The surface that the binder covers is largely helical, with adjoining loops, and mixes aromatic side chains with acidic and small polar ones. It belongs to a DUF3240 domain-containing protein from Methylococcaceae, and the binder is a 121-residue nanobody. All structures and outcomes described here come from computation, not from experiment.

Target sequence: MSDFVLLTLLAPPQLEDPLVDWLLSTPAIQGFSSQAASSHSSRTEGMSLNEQVAGRTRRIRFEAQLSADGLRDTLNVLRTDFRGSGIHYWVTPVLDVGGL

Starting nanobody: EVQLLESGGGLVQPGGSLRLSCAASGFTFGSYIMSWVRQAPGKGPEWVSGIGRNGGNSYYADSVKGRFTISRDNSKNTLYLQMNSLRAEDTAVYYCAKGIFGPDEDWPAYRGQGTLVTVSS

Here is the predicted structure of the unmutated complex.
């Protein structure tokens, strides 16, 4: 069992650069990656007309390794800085970490 | 409690310049993203610019890129917006806000009372 969790963020594409800078400046984050993603939903909140017709939205997915003891403070700042932004996030446990 | 106080608005000719200031208190100013949001008459709020924490980058709406410069002085708990080459469409009430916002109709939870900028000949 590691001392880390995985913070996953699914964000609107226009927030990519602010989120990269935010993640780089967050002390508890050990590293992160990003990738383009499509969200698929029958719900229409926050979708453009084209997205509503297609039932999908373009997003940037971030995966950040985060120390478990820094999780609460990190989430508190994240929620404040990005309130109302349309970002969805979740946290999962990390069983093991390493490099080869 | 969060307090934000905007100042520096006024009447200016097209092509002119203004510098807005926002005095912040009631929170650790340097720990948060700060933004400027504006509302033109009869329109919803429009995010203008944002600036990251501690030495972070600055971000701008396309409508103001190259003309406006956001900055902050964390030692004085103050946010600034330098507005150059002002146009009639820049006429709005300008609000200082805690956090970053995309364009939407919702008002930021933490904003000041605003300062009016009027660009008119």

Residues are numbered sequentially along each chain, not by an antibody scheme. The site on the target spans two stretches, Leu15 to Thr26 and Val77 to Ser85. The nanobody's CDR2 faces the first, while CDR1 and CDR3 reach both. The starting sequence serves initially as the best design so far.

Trial 1 makes the replacement G99H in CDR3, where the glycine only grazes the target's Thr80 and Asp81. In predicted binding, the variant underperforms the best design so far. It cannot be placed reliably on the target, so its contacts are unknown. A histidine ring may be too bulky beside the backbone hydrogen bond between binder Ile100 and target Asp81.

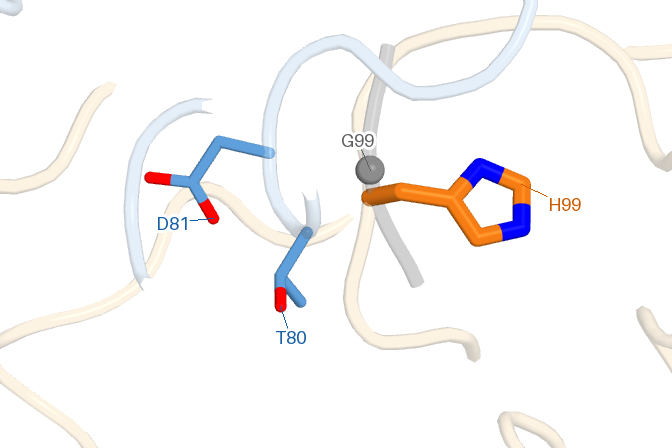
G99H is shown with the old side chain in gray, the new one in orange and target residues Thr80 and Asp81 in blue. Each close-up shows one of several predicted models, with close polar atoms joined by dashes; the description keeps to bonds found in a majority of the models.

Trial 2 combines I33Y, R53Y and G99Q. Ile33 in CDR1 rests against the target's Trp22, Asp81 and Phe82, and its backbone hydrogen-bonds to Asp81. Arg53 in CDR2 lies against target Trp22 and hydrogen-bonds to that residue's backbone and to Ser25 and Thr26, while binder Gly99 makes little contact. Relative to the best design so far, the combination weakens the predicted association. No dependable binding arrangement emerges, and although three changes of shape could spoil the fit, none can be singled out.

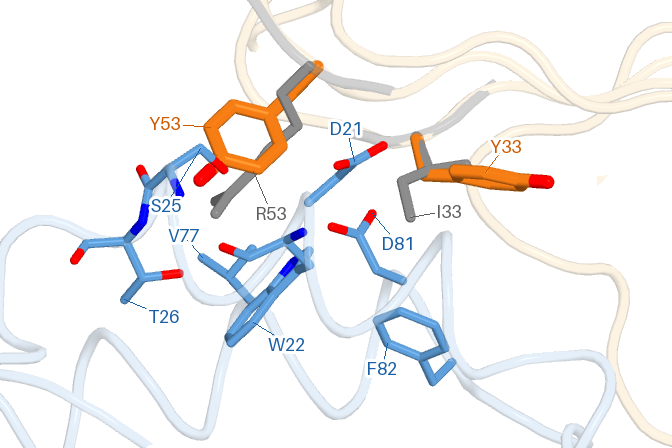
I33Y and R53Y are shown near target Trp22, Ser25, Thr26, Asp81 and Phe82, with the variant laid onto the earlier design's pose.

Trial 3 introduces R53T, Y59W and D104P. Besides Arg53 and its hydrogen bonds, this replaces Tyr59 in CDR2, which lies against target Asp17 and Pro18 and hydrogen-bonds to Asp21 and the Asp17 backbone, and Asp104 in CDR3, which brushes target Gly84. The resulting binder is expected to grip less firmly than the best design so far. Its placement is uncertain, but lost hydrogen bonds in CDR2 are a plausible cause.

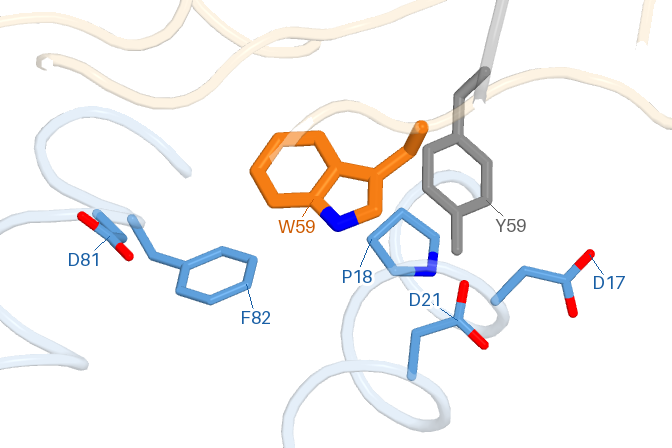
Y59W is shown with target Asp17, Pro18 and Asp21.

Trial 4 makes Y32K, R53Q and N57F. Tyr32 in CDR1 covers target Val77 and Thr80, Arg53 lies on target Trp22, and Asn57 in CDR2 touches and hydrogen-bonds to target Asp21. The main point is that the set weakens the modelled interaction. The new contacts are unresolved. Losing an aromatic cover, shortening the arginine or putting a nonpolar ring beside a carboxylate could each contribute.

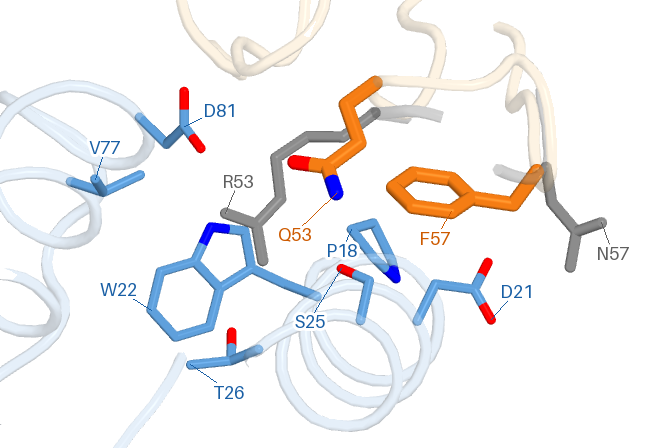
R53Q and N57F are shown near target Asp21, Trp22, Ser25 and Thr26, with the variant superimposed on the earlier design's pose.

Trial 5 tries I100V in CDR3, where the isoleucine sits against target Pro18 and Phe82 and shares a backbone-to-backbone hydrogen bond with Asp81. Binding drops, according to the model. No trustworthy geometry is available, but valine is one carbon smaller and may fill this hydrophobic spot less completely.

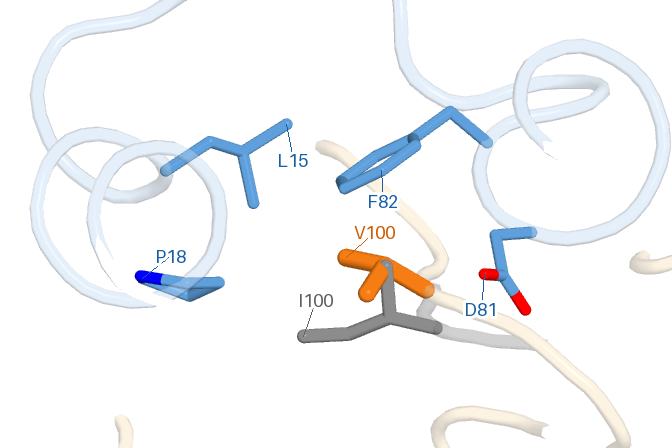
I100V is shown with target Leu15, Pro18, Asp81 and Phe82.

Trial 6 makes I100M, changing the same contact with target Pro18 and Phe82. The variant's predicted binding roughly parallels that of the best design so far, and the replacement is not kept. Its contacts are uncertain, though methionine may preserve the nonpolar bulk that valine lacks.

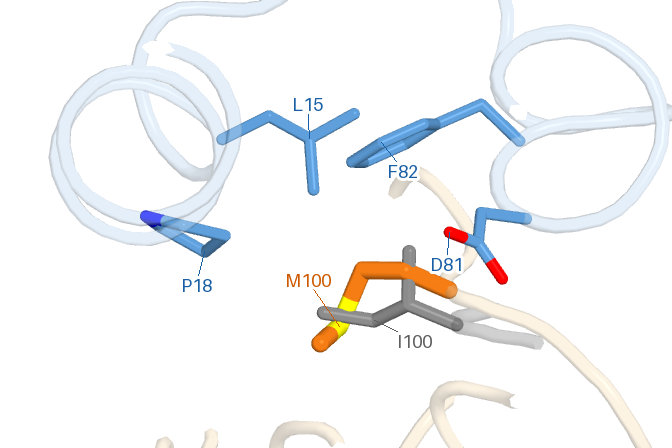
I100M is shown with target Leu15, Pro18, Asp81 and Phe82.

Trial 7 joins S31T, R53F and I100L. Ser31 in CDR1 lightly touches target Val77 and Asp81, while Arg53 and Ile100 meet the target's Trp22 and Phe82, respectively. Relative to the best design so far, the three weaken the computed association. The model gives no settled pose, and the effect of the leucine or threonine cannot be separated from the loss of the arginine.

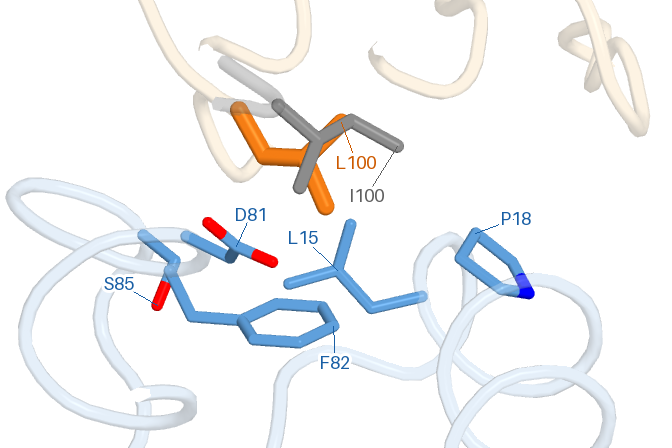
I100L is shown with target Leu15, Pro18, Asp81, Phe82 and Ser85.

Trial 8 makes R53L alone, replacing the side chain that reaches target Trp22, Ser25 and Thr26. This yields a binder predicted to hold the target less firmly than the best design so far. Its position is poorly defined. Leucine could offer the tryptophan a nonpolar surface, but its side chain forms no hydrogen bonds, which probably matters here.

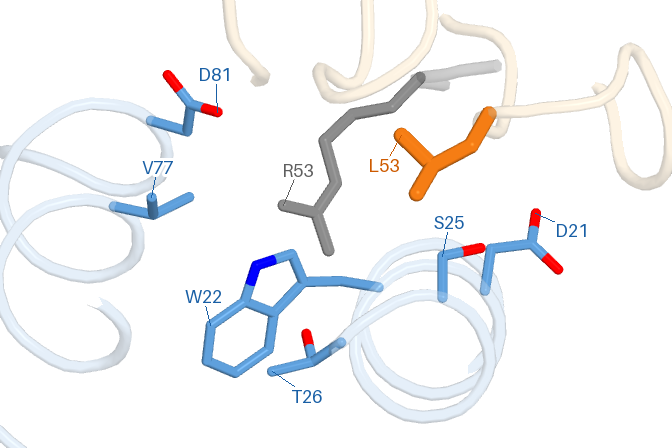
R53L is shown with target Trp22, Ser25 and Thr26.

Trial 9 makes R53F at the same contact with target Trp22, Ser25 and Thr26. The finding is a weaker predicted interaction than that of the best design so far. No contacts can be assigned, but any stacking that a phenyl ring might offer seems not to repay the loss of arginine's polar end.

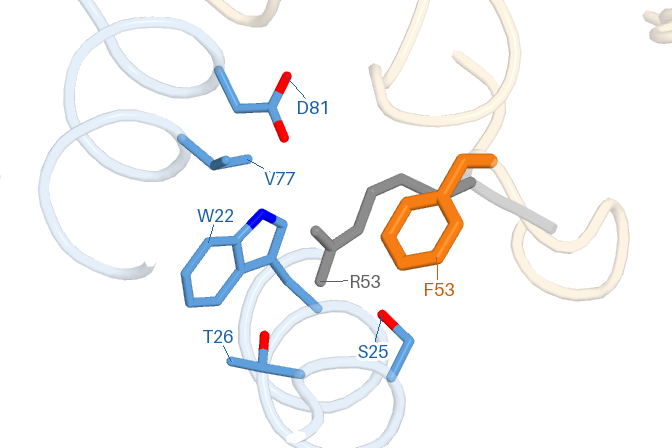
R53F is shown near target Trp22, Ser25 and Thr26, with the variant laid onto the earlier design's pose.

Trial 10 tries N57R, Y59N and K98H. Asn57 and Tyr59 both hydrogen-bond to target Asp21, and Lys98 in CDR3 leans on target Thr80. Modelled binding falls below that of the best design so far, and the complex is too uncertain to interpret. An arginine might pair with Asp21, but any such gain could be outweighed by removing the tyrosine ring from target Pro18.

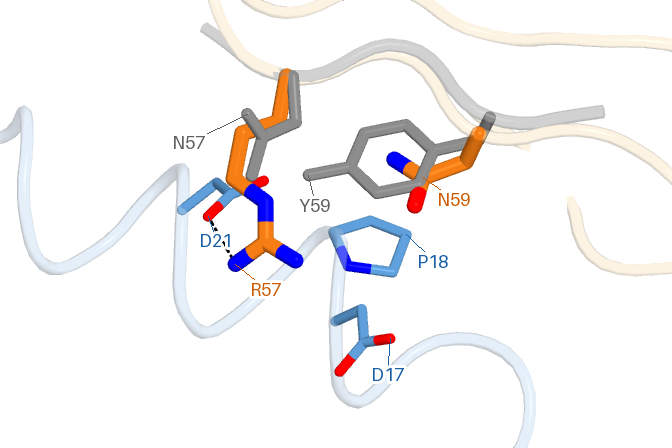
Y59N and N57R are shown with target Asp17, Pro18 and Asp21.

Trial 11 combines I33N, N57D and G99M. Ile33 touches the target's Trp22 and Phe82, Asn57 bonds to its Asp21, and Gly99 skims its Thr80 and Asp81. The variant underperforms the best design so far in computed binding. Without a reliable structure, the possible reasons include a polar group against aromatic rings, repulsion between aspartates and crowding at binder position 99.

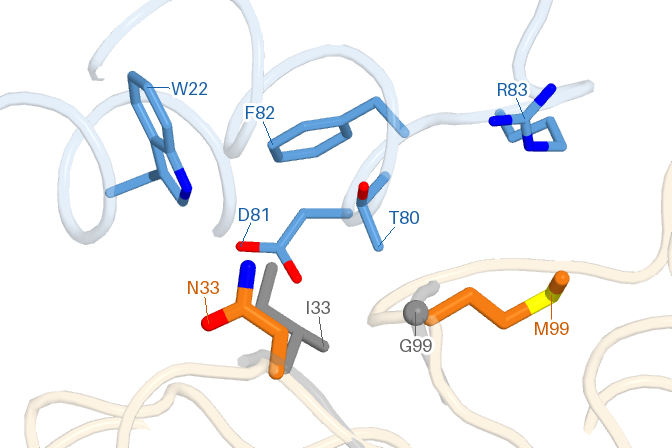
I33N and G99M are shown near target Trp22, Thr80, Asp81 and Phe82, with the variant superimposed on the earlier design's pose.

Trial 12 makes Y59K, replacing the tyrosine that meets target Asp17, Pro18 and Asp21. Relative to the best design so far, it weakens the predicted association. Where the lysine settles is unclear. A positive charge looks suited to two aspartates, yet it apparently cannot stand in for a rigid ring bearing a hydroxyl.

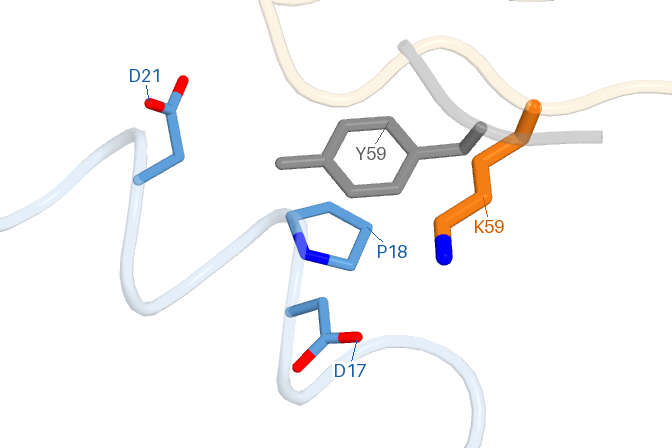
Y59K is shown with target Asp17, Pro18 and Asp21.

Trial 13 makes R53Y alone, at the contact with target Trp22, Ser25 and Thr26. The binder is expected to grip less firmly than the best design so far, which is still the starting sequence. Its pose remains undetermined. A single hydroxyl on a stiff ring probably cannot reproduce the hydrogen bonding of a flexible, charged arginine.

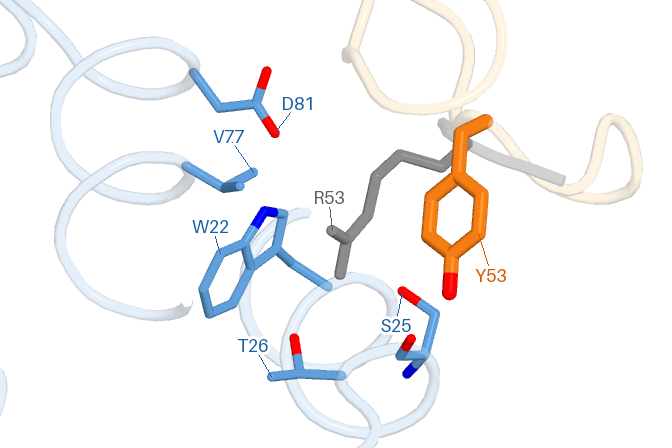
R53Y is shown near target Trp22, Ser25 and Thr26, with the variant laid onto the earlier design's pose.

Trial 14 combines G52S, I100M and A109D. Gly52 in CDR2 has no consistent target contact, Ile100 sits against target Pro18 and Phe82, and Ala109 in CDR3 grazes target Arg83. The key result is that the set greatly strengthens the predicted interaction, and the variant becomes the best design so far.

Ser52 just reaches target Asp21, Met100 keeps the contact with target Pro18 and the backbone bond to Asp81, and Asp109 makes no lasting contact. Elsewhere, binder Phe101 settles against target Ser85, while binder Tyr59 loses its packing against Asp17 and its hydrogen bond to Asp21. These contacts do not explain so large a gain. Since I100M alone is about neutral, Ser52, Asp109 or the combination is implicated, perhaps through the shape of the loops.

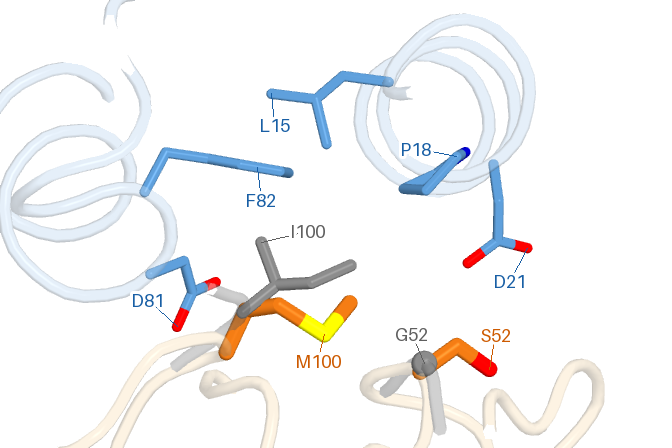
I100M and G52S are shown with target Pro18, Asp21, Asp81 and Phe82.

Trial 15 tries M100L on this new design, whose methionine touches target Pro18 and bonds through its backbone to Asp81. Binding rises, according to the model, and the replacement is carried forward. Leu100 keeps both contacts, binder Tyr59 regains its hydrogen bond to target Asp21, and binder Phe101 leaves target Ser85. Leucine is branched and less flexible than methionine, and may seat the loop better. Its presence in the unsuccessful trial 7 may have been masked by R53F, which is unfavorable alone.

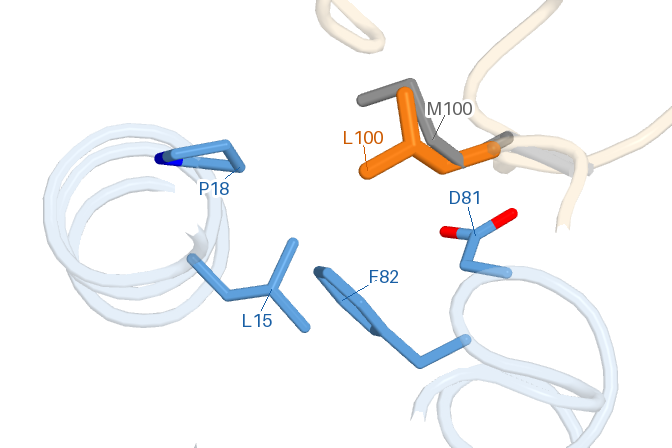
M100L is shown with target Leu15, Pro18, Asp81 and Phe82.

Trial 16 introduces S31K, I33H and D104W. Ser31 brushes target Val77 and Asp81, Ile33 rests on target Trp22, Asp81 and Phe82, and Asp104 by now lies against target Arg83 and forms a salt bridge with it. The variant's predicted binding falls far short of the best design so far, and it is set aside.

Lys31 gains a salt bridge to target Asp73 and contact with Val77. His33 keeps the contacts with target Trp22 and Asp81 and adds a hydrogen bond to the latter, but loses Phe82. Trp104 has no stable contact, and binder Phe101 now meets target Phe82 and Ser85. The lost Arg83 salt bridge, the lost isoleucine packing or both probably outweigh the additions.

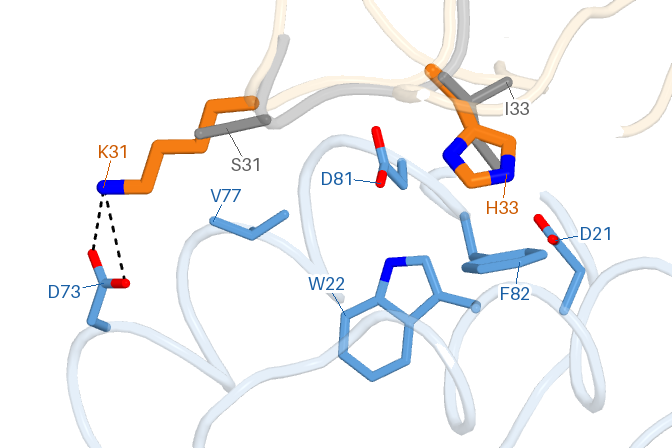
I33H and S31K are shown with target Trp22, Asp73, Val77, Asp81 and Phe82.

Trial 17 makes N54D, F101L and W107P. Asn54 in CDR2 has no persistent target contact, and Phe101 and Trp107 in CDR3 only skim target Arg83. Relative to the best design so far, the replacements strengthen the predicted association and are kept. Leu101 rests against target Ser85, whereas Asp54 and Pro107 make no regular contact. Binder Asn57 loses its hydrogen bond to target Asp21, and binder Tyr110 its contact with target Thr80. The contacts account poorly for the gain. Leucine may fit the target's loop better, or proline may stiffen CDR3, but neither is tested alone.

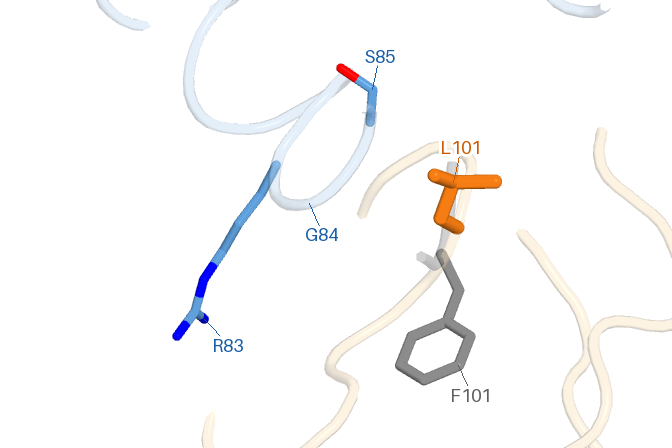
F101L is shown with target Arg83, Gly84 and Ser85.

The best design overall is that of trial 17, which differs from the start by G52S, N54D, I100L, F101L, W107P and A109D. Its predicted binding is far better than that of the starting nanobody, and its interface is modelled with confidence.

Final nanobody: EVQLLESGGGLVQPGGSLRLSCAASGFTFGSYIMSWVRQAPGKGPEWVSGISRDGGNSYYADSVKGRFTISRDNSKNTLYLQMNSLRAEDTAVYYCAKGLLGPDEDPPDYRGQGTLVTVSS

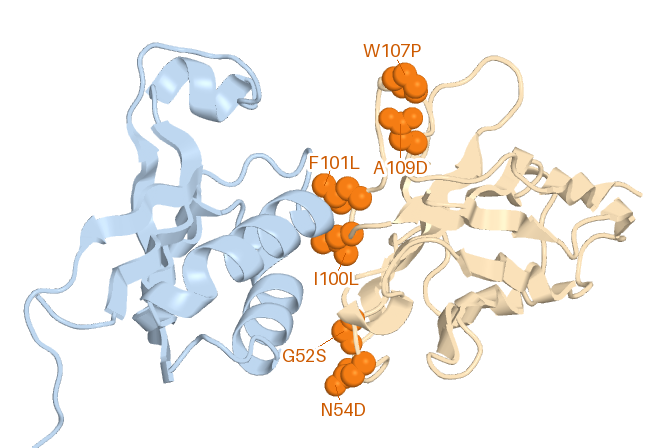
The whole final complex is shown with the target in pale blue, the binder in pale orange and the side chains that differ from the start as orange spheres.

For this target, the predictions favor aliphatic side chains on the patch formed by its Pro18, Trp22 and Phe82. In the final binder, Ile33 covers Trp22 and Phe82, Leu100 covers Pro18 and Phe82, and both hydrogen-bond through their backbones to target Asp81. Beside them, the favored residues combine packing with hydrogen bonding: Arg53 for target Trp22, Ser25 and Thr26, and Tyr59 for target Pro18 and Asp21. Binder Tyr32 and Lys98 cover the region around target Thr80, Asn57 touches target Asp21, and Leu101 meets target Ser85. An aspartate at binder position 104, able to pair with target Arg83, appears worth retaining. The binder's Ser52, Asp54, Pro107 and Asp109 belong to favorable combinations despite little direct contact, and their separate contributions are unknown.

The predictions disfavor leucine or aromatic rings at binder position 53, lysine at 59, the smaller valine at 100 and bulky replacements of Gly99, all tested in the starting design. More polar residues at position 33 also fare poorly, though only combinations support this. New polar contacts do not appear to compensate for giving up established packing and charge pairing.